# Changing an antibody Fv against an ISAzo13 family transposase

The target, an ISAzo13 family transposase from Actinomycetes (possibly a single domain): MAIGADVESSLRAKFEAVLPHLDERSARLVLAGEARALGHGGIAAVARASGASRSRVQQGVAELDSGEKPLGRVRRTGGGRKPGR

The starting Fv, numbered sequentially along each chain: VH: QVQLVQSGAEVKKPGSSVKVSCKASGGTLSSYFYSWVRQAPGQGLEWMGGINLVYDKANYAQKFQGRVTITADESTSTAYMELSSLRSEDTAVYYCARYTLIPSPSDPSGFTYKVIWGQGTTVTVSS VL: QSALTQPASVSASPGQSITISCTGTSSDGKISDDVSWYQQHPGKAPKLLIFDVSHRSSGVSHRFSGSKSGNTASLTISGLQAEDEADYYCASDTKSDEYVFGTGTKVTVL

Computed backbone of the complex, before any changes:
């Protein structure tokens, strides 16, 4: 499947702007989310655009739906944690 | 379960156009990549192009550049492939397919592709 | 546009192993690490077997394995069974940002 060069260039610009502000887990999840959105060949394209290894992107994909469940959080008045989901 | 249901068979004259639809039922089109693949009688698979709905970007095989247009209507969860200037060699079964990348603990890489295919649409071009 | 070259046909008896080659043309450069393999029975849509050279898609028998050496990818079917009689296609991205299928291989179970 072909990932157009203009899409890859746009991803490169996004990654250059965003990734320096993220911790490693958050960066892996961002990379993985983009790889999923691209479909087939997405891991390779994200690796090229970000400079990340294919393994780093693959790790993010493995984490994407197996991560932490949201904890309960903030009630309507003044904040706090919602009950678990 | 998401299913891809394609429009029915068509018989076309040379020089005309055909537009095949691919409706995603039980889900949405957005956030996925859709591919169009055709197969002439007794021949192999041929990639025509695809559309990424997250980035609103269609890409086409060079062979079909200028004759094929791939679009989507998200309000009806339907993707389309239109092929113009039809010739007899365009007689084929036309497939749509949806590709998505998902976690898979059983794979050493930790992921797999889930691919869903439409049932195929036969287009016959004859005089 | 360049095709990936496969043998036209391969045959073997039940229980044997076969290997189907897939070689990139010189004009396209090399087969990438996202080589996929598809199985197609007559009258049916294709089914993804292998992606990224060697990774089996969900629900695919361990009898199917993939590998790559240089510019040639290979699909191996071990323990050949009657239901493996089908057409098989490799596929990969090209340098020109196109996706391309191989020429296809008809597998006959004797």
């Amino acid at each position: 499947m072909a990932i157009g060069a203009d899409v890859e260039s746009s991803l490169r610009a996004k990654f250059e702007a965003v990734l320096p502000h993220l911790d490693e887990r958050s960066a892996r999840l961002v990379l993985a989310g983009e790889a999923r959105a691209l479909g087939h060949g997405g891991i390779a394209a994200v690796a090229r655009a970000s400079g990340a290894s294919r393994s780093r992107v693959q790790q993010g994909v493995a984490e994407l739906d197996s991560g932490e469940k949201p904890l309960g959080r903030v009630r309507r008045t003044g904040g706090g944690r919602k009950p678990g989901r | 379960q998401v299913q891809l249901v394609q429009s029915g068979a068509e018989v076309k004259k040379p020089g005309s156009s055909v537009k095949v639809s691919c409706k995603a039922s039980g889900g949405t089109l957005s956030s996925y990549f859709y591919s169009w693949v055709r197969q002439a009688p007794g021949q192999g698979l041929e990639w025509m192009g695809g559309i990424n709905l997250v980035y609103d970007k269609a890409n086409y095989a060079q062979k079909f550049q200028g004759r094929v247009t791939i679009t989507a209507d998200e309000s009806t969860s339907t993707a389309y492939m239109e092929l113009s200037s039809l010739r007899s060699e365009d007689t084929a079964v036309y497939y749509c397919a949806r590709y998505t990348l998902i976690p898979s603990p059983s794979d050493p890489s930790g992921f797999t592709y889930k691919v869903i295919w439409g049932q195929g649409t036969t287009v016959t071009v004859s005089s | 546009q360049s095709a990936l070259t496969q043998p036209a046909s391969v045959s073997a008896s039940p229980g044997q192993s076969i290997t189907i080659s897939c070689t990139g043309t010189s004009s396209d450069g090399k087969i990438s690490d996202d080589v996929s393999w598809y199985q197609q029975h007559p009258g049916k849509a294709p089914k993804l077997l292998i992606f990224d050279v060697s990774h089996r898609s969900s629900g695919v028998s361990h009898r199917f394995s993939g590998s790559k050496s240089g510019n040639t990818a290979s699909l191996t079917i071990s323990g050949l069974q009657a239901e493996d009689e089908a057409d098989y296609y490799c596929a990969s991205d090209t340098k020109s940002d196109e996706y391309v299928f191989g020429t296809g291989t008809k597998v006959t179970v004797l």

Every structure and every effect on binding described here comes from computation, not experiment.

## Design 1: heavy-chain Y55D + F111G + Y113W, light-chain Y99L

Together these changes seem, in prediction, to hurt binding severely, and the starting Fv remains the template. No reliable complex emerges, so only the old contacts offer clues. Heavy-chain Tyr55 lies against target Leu11 and Leu38, Phe111 against target Ile43, Gln58 and Val61, and Tyr113 against target Gly39 and His40. Light-chain Tyr99 meets target Met1 and His40. Altering all these aromatic rings at once probably sacrifices too much fitted surface.

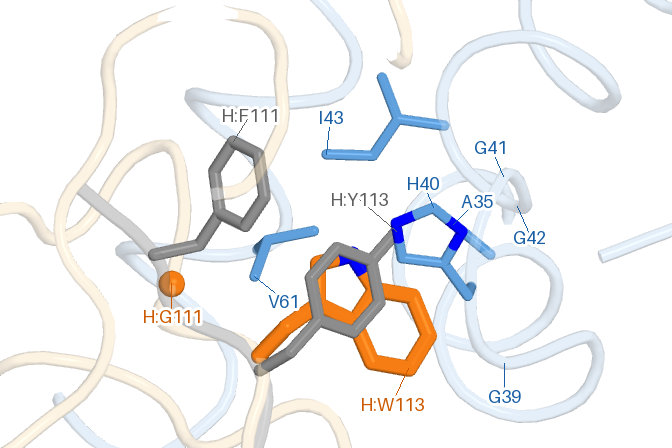
Heavy-chain Y113W and F111G overlaid on the template's pose near target Gly39, His40, Ile43 and Val61, with old side chains gray, new ones orange and target residues blue. Dashes in these pictures mark polar contacts in a single prediction; some don't hold up in repeat predictions, and the text doesn't count them.

## Design 2: heavy-chain T100D + P103W, light-chain D34L + Y99H

Swapping in this set is predicted to leave a much weaker binder, with no dependable pose. In the template, heavy-chain Pro103 rests against target Asp65 and light-chain Tyr99 against target Met1 and His40, while heavy-chain Thr100 and light-chain Asp34 make little contact. Exchanging proline for bulky tryptophan may reshape CDR-H3, though no change can be singled out.

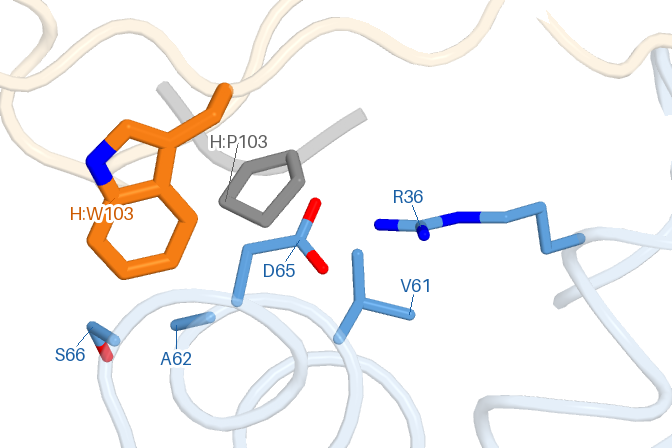
Heavy-chain P103W overlaid on the template's pose near target Val61, Ala62 and Asp65.

## Design 3: heavy-chain F111K, light-chain S36T

The predicted takeaway for F111K + S36T is that binding deteriorates sharply. The complex cannot be placed with confidence. Lysine would bring a charge to the largely nonpolar patch that heavy-chain Phe111 covers, around target Ile43 and Val61. The added methyl at light-chain position 36 might also disturb the serine's hydrogen bond to target His40.

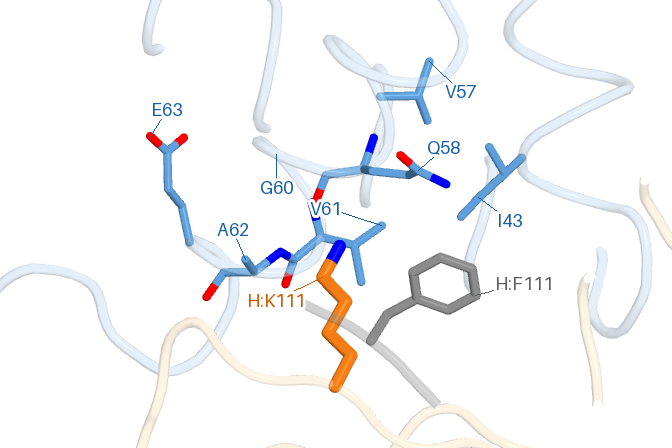
Heavy-chain F111K overlaid on the template's pose near target Ile43, Gln58 and Val61.

## Design 4: heavy-chain Y99F + I102V

With Y99F + I102V, the binder is predicted to rank far below the template, and its pose is uncertain. Heavy-chain Tyr99, which contacts target Met1 and His40, loses only a hydroxyl. Heavy-chain Ile102, which grazes target Arg36 and Val61, loses only a methyl. The contacts do not explain so large an effect.

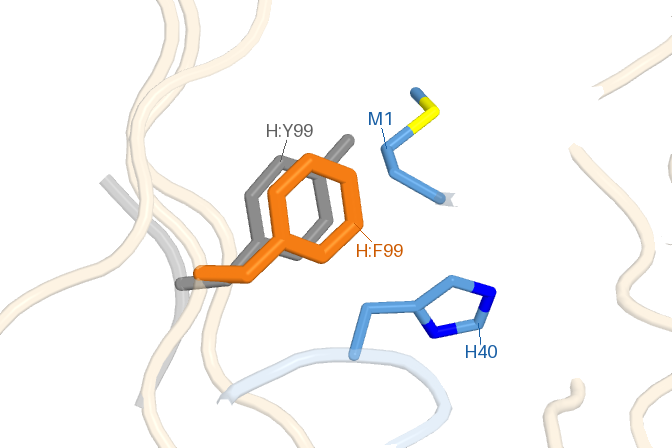
Heavy-chain Y99F beside target Met1 and His40.

## Design 5: heavy-chain F33Q + N52I + I102G, light-chain D34L

This combination is predicted to bind far more tightly than the template, and it becomes the new template. In CDR-H1, Phe33 simply leans on target Met1, whereas Gln33 hydrogen-bonds to the backbone of target Met1 and Leu38. In CDR-H2, Ile52 gives up the asparagine's bond to the target Ala37 backbone and nestles against the same Met1 and Leu38. The two positions trade roles, plausibly matching an amide to exposed backbone and a hydrocarbon to nonpolar side chains.

Light-chain Leu34 settles against target Gly41, while heavy-chain Gly102 stays marginal. Heavy-chain Tyr55 loses its hydrogen bond to target Glu34. The credit belongs to the changes as a group.

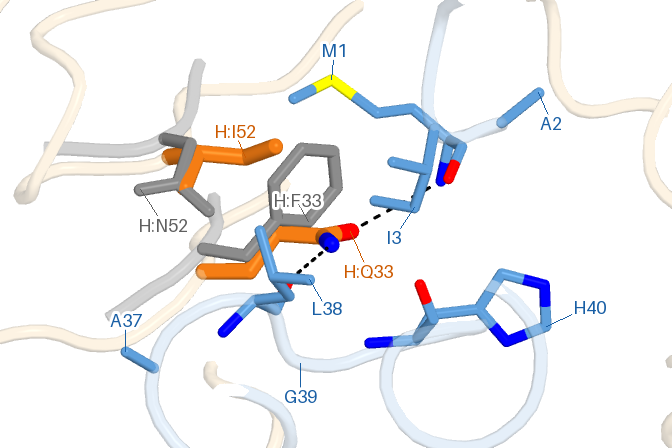
Heavy-chain F33Q and N52I around target Met1, Ala37 and Leu38.

## Design 6: heavy-chain S31T + Y55K

The predicted interface for S31T + Y55K is far worse than the template's, and no trustworthy pose is found. Heavy-chain Ser31 only skims target Arg36 and Ala37, but Tyr55 now covers target Val7 and Leu38. A charged, flexible lysine is probably a poor substitute on that hydrophobic surface.

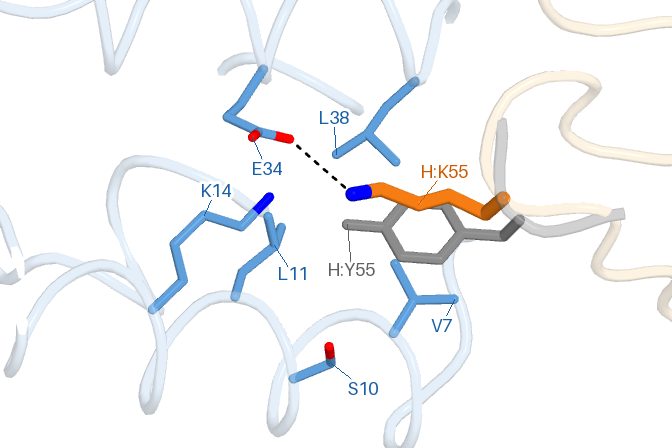
Heavy-chain Y55K near target Val7, Leu11, Glu34 and Leu38.

## Design 7: heavy-chain L101H, light-chain D97R

In the model, L101H + D97R seems to hurt binding greatly. Heavy-chain Leu101 fits among target Ala35, Arg36, Ile43 and Val61. Histidine keeps only Arg36, hydrogen-bonding to its backbone, and nearby heavy-chain Pro103 loses target Ala62 and Leu64. Light-chain Arg97 leaves target Ala2 for Ala5 and a salt bridge with Glu8. The new polar bonds apparently cannot repay the lost nonpolar contact.

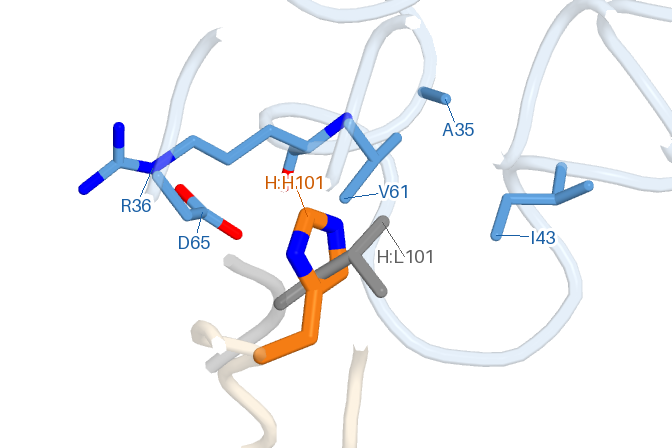
Heavy-chain L101H among target Ala35, Arg36, Ile43 and Val61.

## Design 8: heavy-chain I51G + G102K + Y113W, light-chain E98N

Introducing these changes is expected to give a much weaker binder. Heavy-chain Trp113 adds target Arg36 to the tyrosine's contacts with Gly39 and His40, and the other changed positions hardly engage the target. The pose shifts, however. Heavy-chain Gln33 loses its bond to target Leu38, and Ile52 loses target Met1. A larger ring or altered loop flexibility could be responsible.

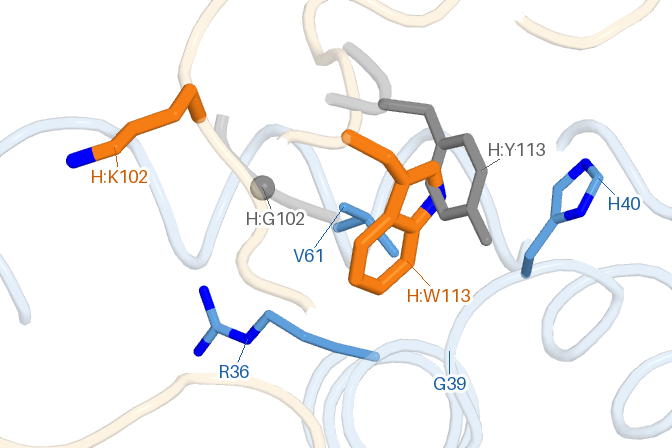
Heavy-chain Y113W and G102K near target Arg36, Gly39, His40 and Val61.

## Design 9: heavy-chain S109G + Y113M

For S109G + Y113M, the computed takeaway is that binding improves greatly, and both changes enter the template. Heavy-chain Met113 keeps the tyrosine's contact with target His40 but releases Gly39. Heavy-chain Leu101 takes up Gly39 and gains a backbone hydrogen bond to target Arg36, while its side chain moves off Arg36 and Val61. Position 109 only brushes target Ala62 before and after. Slimmer methionine, more flexible glycine or both may let CDR-H3 seat more comfortably.

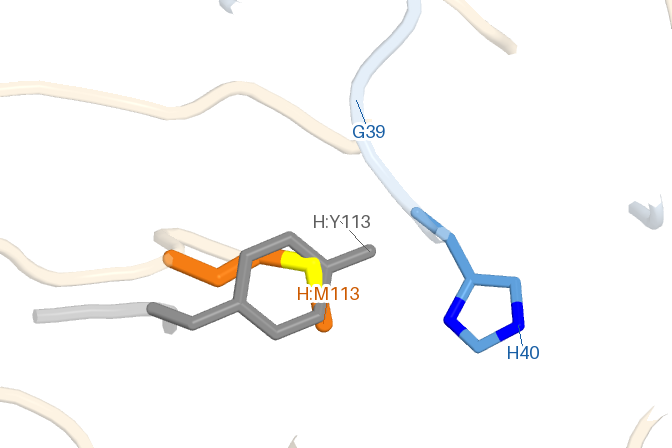
Heavy-chain Y113M beside target Gly39 and His40.

## Design 10: heavy-chain N59I + F111T, light-chain S36Q + D97L

With this set, the binder is expected to rank far below the template, and its placement is unreliable. Both light-chain positions are now peripheral, whereas heavy-chain Asn59 contacts target Met1 and Phe111 spans target Ile43, Gln58, Val61 and Ala62. Threonine is probably too small and polar to cover that patch.

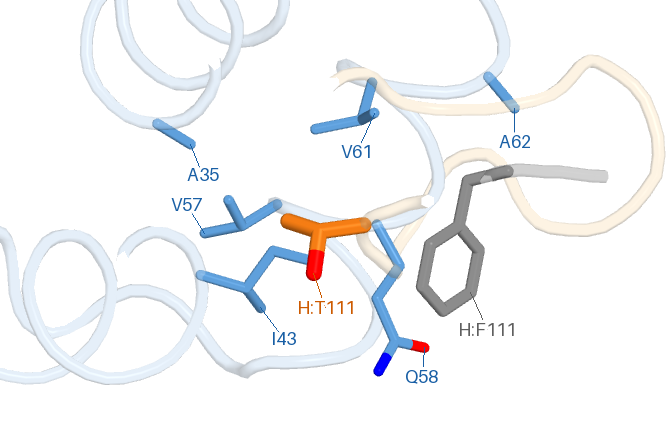
Heavy-chain F111T overlaid on the template's pose near target Ile43, Gln58, Val61 and Ala62.

## Design 11: heavy-chain I52V + N59Y + G109Y, light-chain L34V

This combination is modelled as binding far more loosely than the template. Heavy-chain Val52 keeps target Leu38 but no longer reaches Met1. Heavy-chain Tyr59 holds Met1 and adds a hydrogen bond to the target Gly4 backbone, light-chain Val34 adds target His40, and heavy-chain Tyr109 stays marginal. Meanwhile heavy-chain Gln33 and Leu101 lose their bonds to target Met1 and Arg36. The added contacts seem to come at the expense of the central fit.

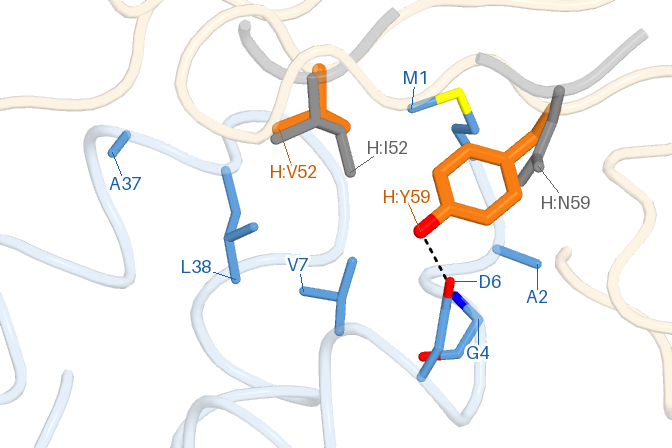
Heavy-chain I52V and N59Y near target Met1, Gly4 and Leu38.

## Design 12: heavy-chain L101R + P103V

The computed interface for L101R + P103V is much poorer than the template's, with no convincing pose. Arginine would put a long, charged side chain where heavy-chain Leu101 fits among target Ala35, Gly39, Gly42 and Ile43, close to positive Arg36. Valine removes the proline that meets target Ala62 and Leu64 and constrains the loop. Either could be costly.

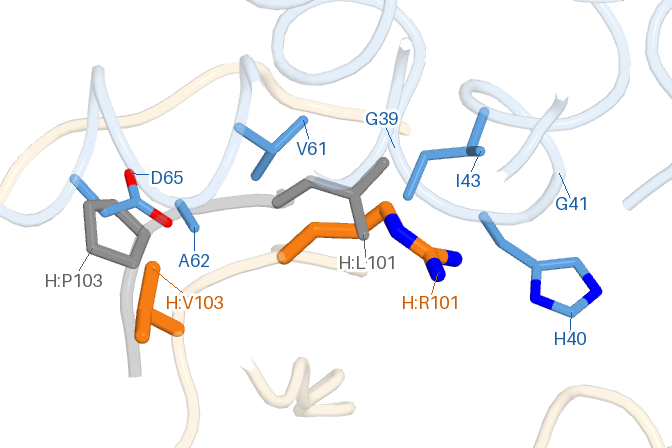
Heavy-chain L101R and P103V near target Gly39, Ile43, Val61 and Ala62.

## Design 13: heavy-chain A58F + F111L

A58F + F111L appears to do great harm to predicted binding. Heavy-chain Leu111 retains target Ile43, Gln58 and Val61 but misses Ala62, and Pro103 loses target Ala62 and Leu64. Heavy-chain position 58 only grazes target Met1 with either residue. Hydrophobicity alone may not replace the breadth of the ring at 111, although the bulk added at 58 could also contribute.

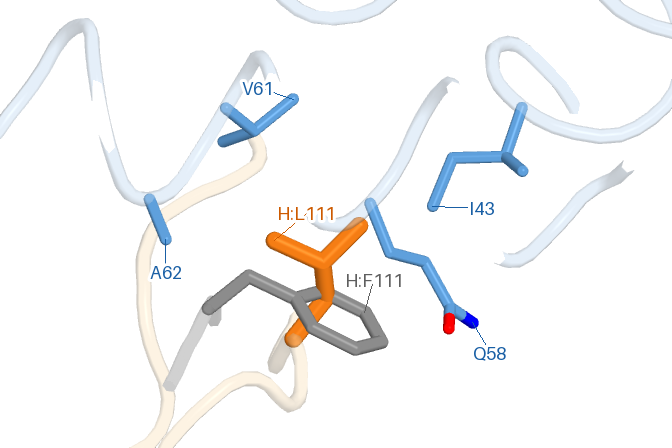
Heavy-chain F111L against target Ile43, Gln58, Val61 and Ala62.

## Design 14: heavy-chain Y32L + Q33K + Y99T, light-chain Y99L

Swapping in these residues is predicted to weaken the binder drastically, leaving the pose unresolved. In the template, heavy-chain Tyr32 lies against target Arg36, Gln33 bonds to the backbone of target Met1, Leu38 and His40, and Tyr99 of each chain contacts His40. Lysine cannot both donate and accept hydrogen bonds as glutamine does, and the tyrosine changes probably leave His40 poorly enclosed.

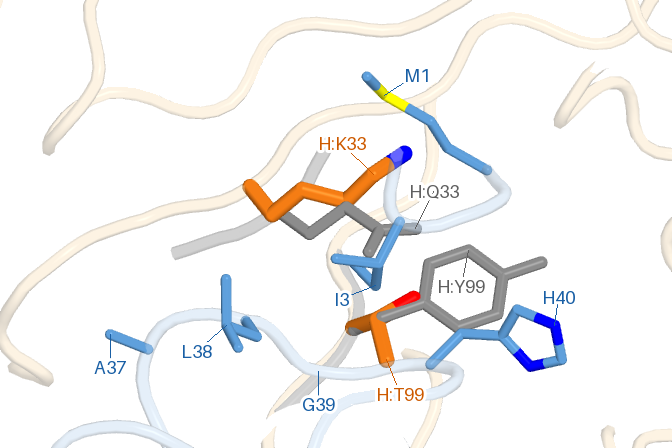
Heavy-chain Q33K and Y99T overlaid on the template's pose near target Met1, Leu38 and His40.

## Design 15: heavy-chain V54E + T100I

The modelled takeaway for V54E + T100I is that binding holds about steady, and the template is kept. Heavy-chain Val54 scarcely meets target Ala37. Glutamate makes fuller contact and forms a salt bridge with target Lys14, but it also approaches the like charge of target Glu34. Heavy-chain Ile100 forfeits the threonine's hydrogen bond to the target Arg36 backbone, and Gln33 and Leu101 lose their bonds to target Met1 and Arg36. Gains and losses may cancel.

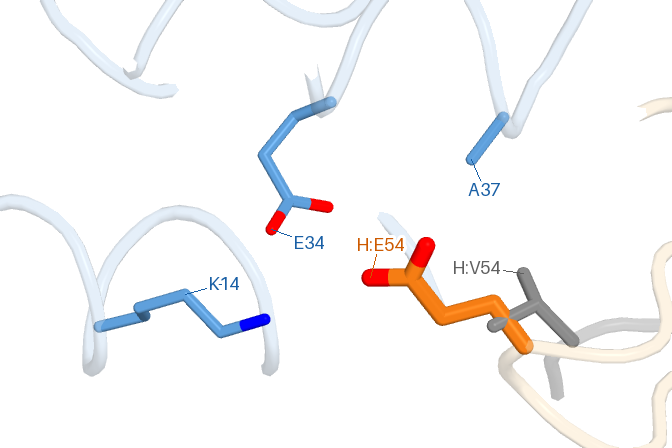
Heavy-chain V54E near target Lys14, Glu34 and Ala37.

## Design 16: heavy-chain Y32R + Y55L

With Y32R + Y55L, the binder is predicted to rank below the template. Heavy-chain Leu55 preserves the tyrosine's contacts with target Val7 and Leu38. Heavy-chain Arg32, however, replaces a ring lying against target Arg36 with a like charge, and neighbouring Gln33 loses its bonds to target Met1 and Leu38. Repulsion is a plausible cause, though it is not tested alone.

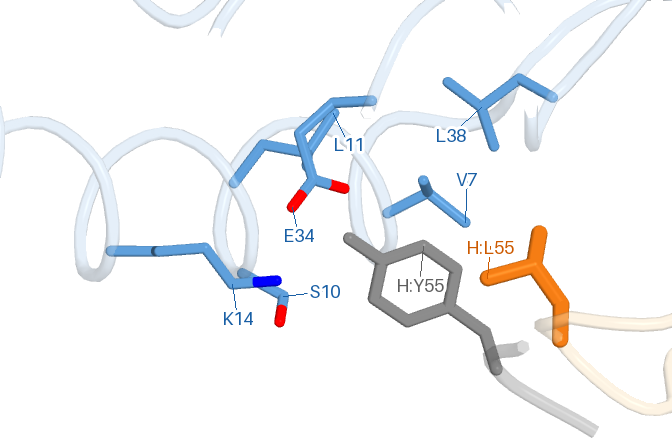
Heavy-chain Y55L near target Val7, Leu11 and Leu38.

## The resulting Fv

The best design overall is design 9, which carries heavy-chain F33Q + N52I + I102G + S109G + Y113M and light-chain D34L. It is predicted to bind far better than the starting Fv, through a confidently modelled interface.

Its sequence: VH: QVQLVQSGAEVKKPGSSVKVSCKASGGTLSSYQYSWVRQAPGQGLEWMGGIILVYDKANYAQKFQGRVTITADESTSTAYMELSSLRSEDTAVYYCARYTLGPSPSDPGGFTMKVIWGQGTTVTVSS VL: QSALTQPASVSASPGQSITISCTGTSSDGKISDLVSWYQQHPGKAPKLLIFDVSHRSSGVSHRFSGSKSGNTASLTISGLQAEDEADYYCASDTKSDEYVFGTGTKVTVL

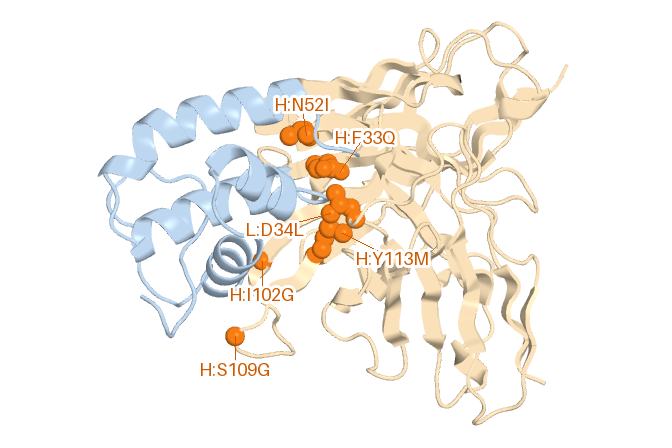
The whole final complex, with the target pale blue, the binder pale orange and side chains that differ from the start as orange spheres.

## What this target wants from a binder

Because the changes come in groups, the preferences at single positions are inferences. Around target Met1 and Leu38, the predictions favor an amide at heavy-chain 33 to bond with the backbone and isoleucine at 52 to cover the side chains. Heavy-chain Tyr55 supplies nonpolar surface for target Val7 and Leu38, and Lys57 pairs with target Asp6.

Along target Ala35 to Ile43, they favor leucine at heavy-chain 101, tyrosine at heavy-chain 32 against Arg36, and leucine at light-chain 34 against Gly41. Target His40 is best served by Tyr99 of both chains and methionine at heavy-chain 113. On the patch formed by target Ile43 and Gln58 to Leu64, they favor heavy-chain Phe111 and Pro103, with glycine at the lightly engaged positions 102 and 109.

The predictions disfavor designs that put charged or polar residues at heavy-chain 55, 101 or 111, shrink Phe111, enlarge position 113, replace either Tyr99, or bring positive charge near target Arg36. Extra salt bridges at the rim bring no net predicted gain in the designs that make them.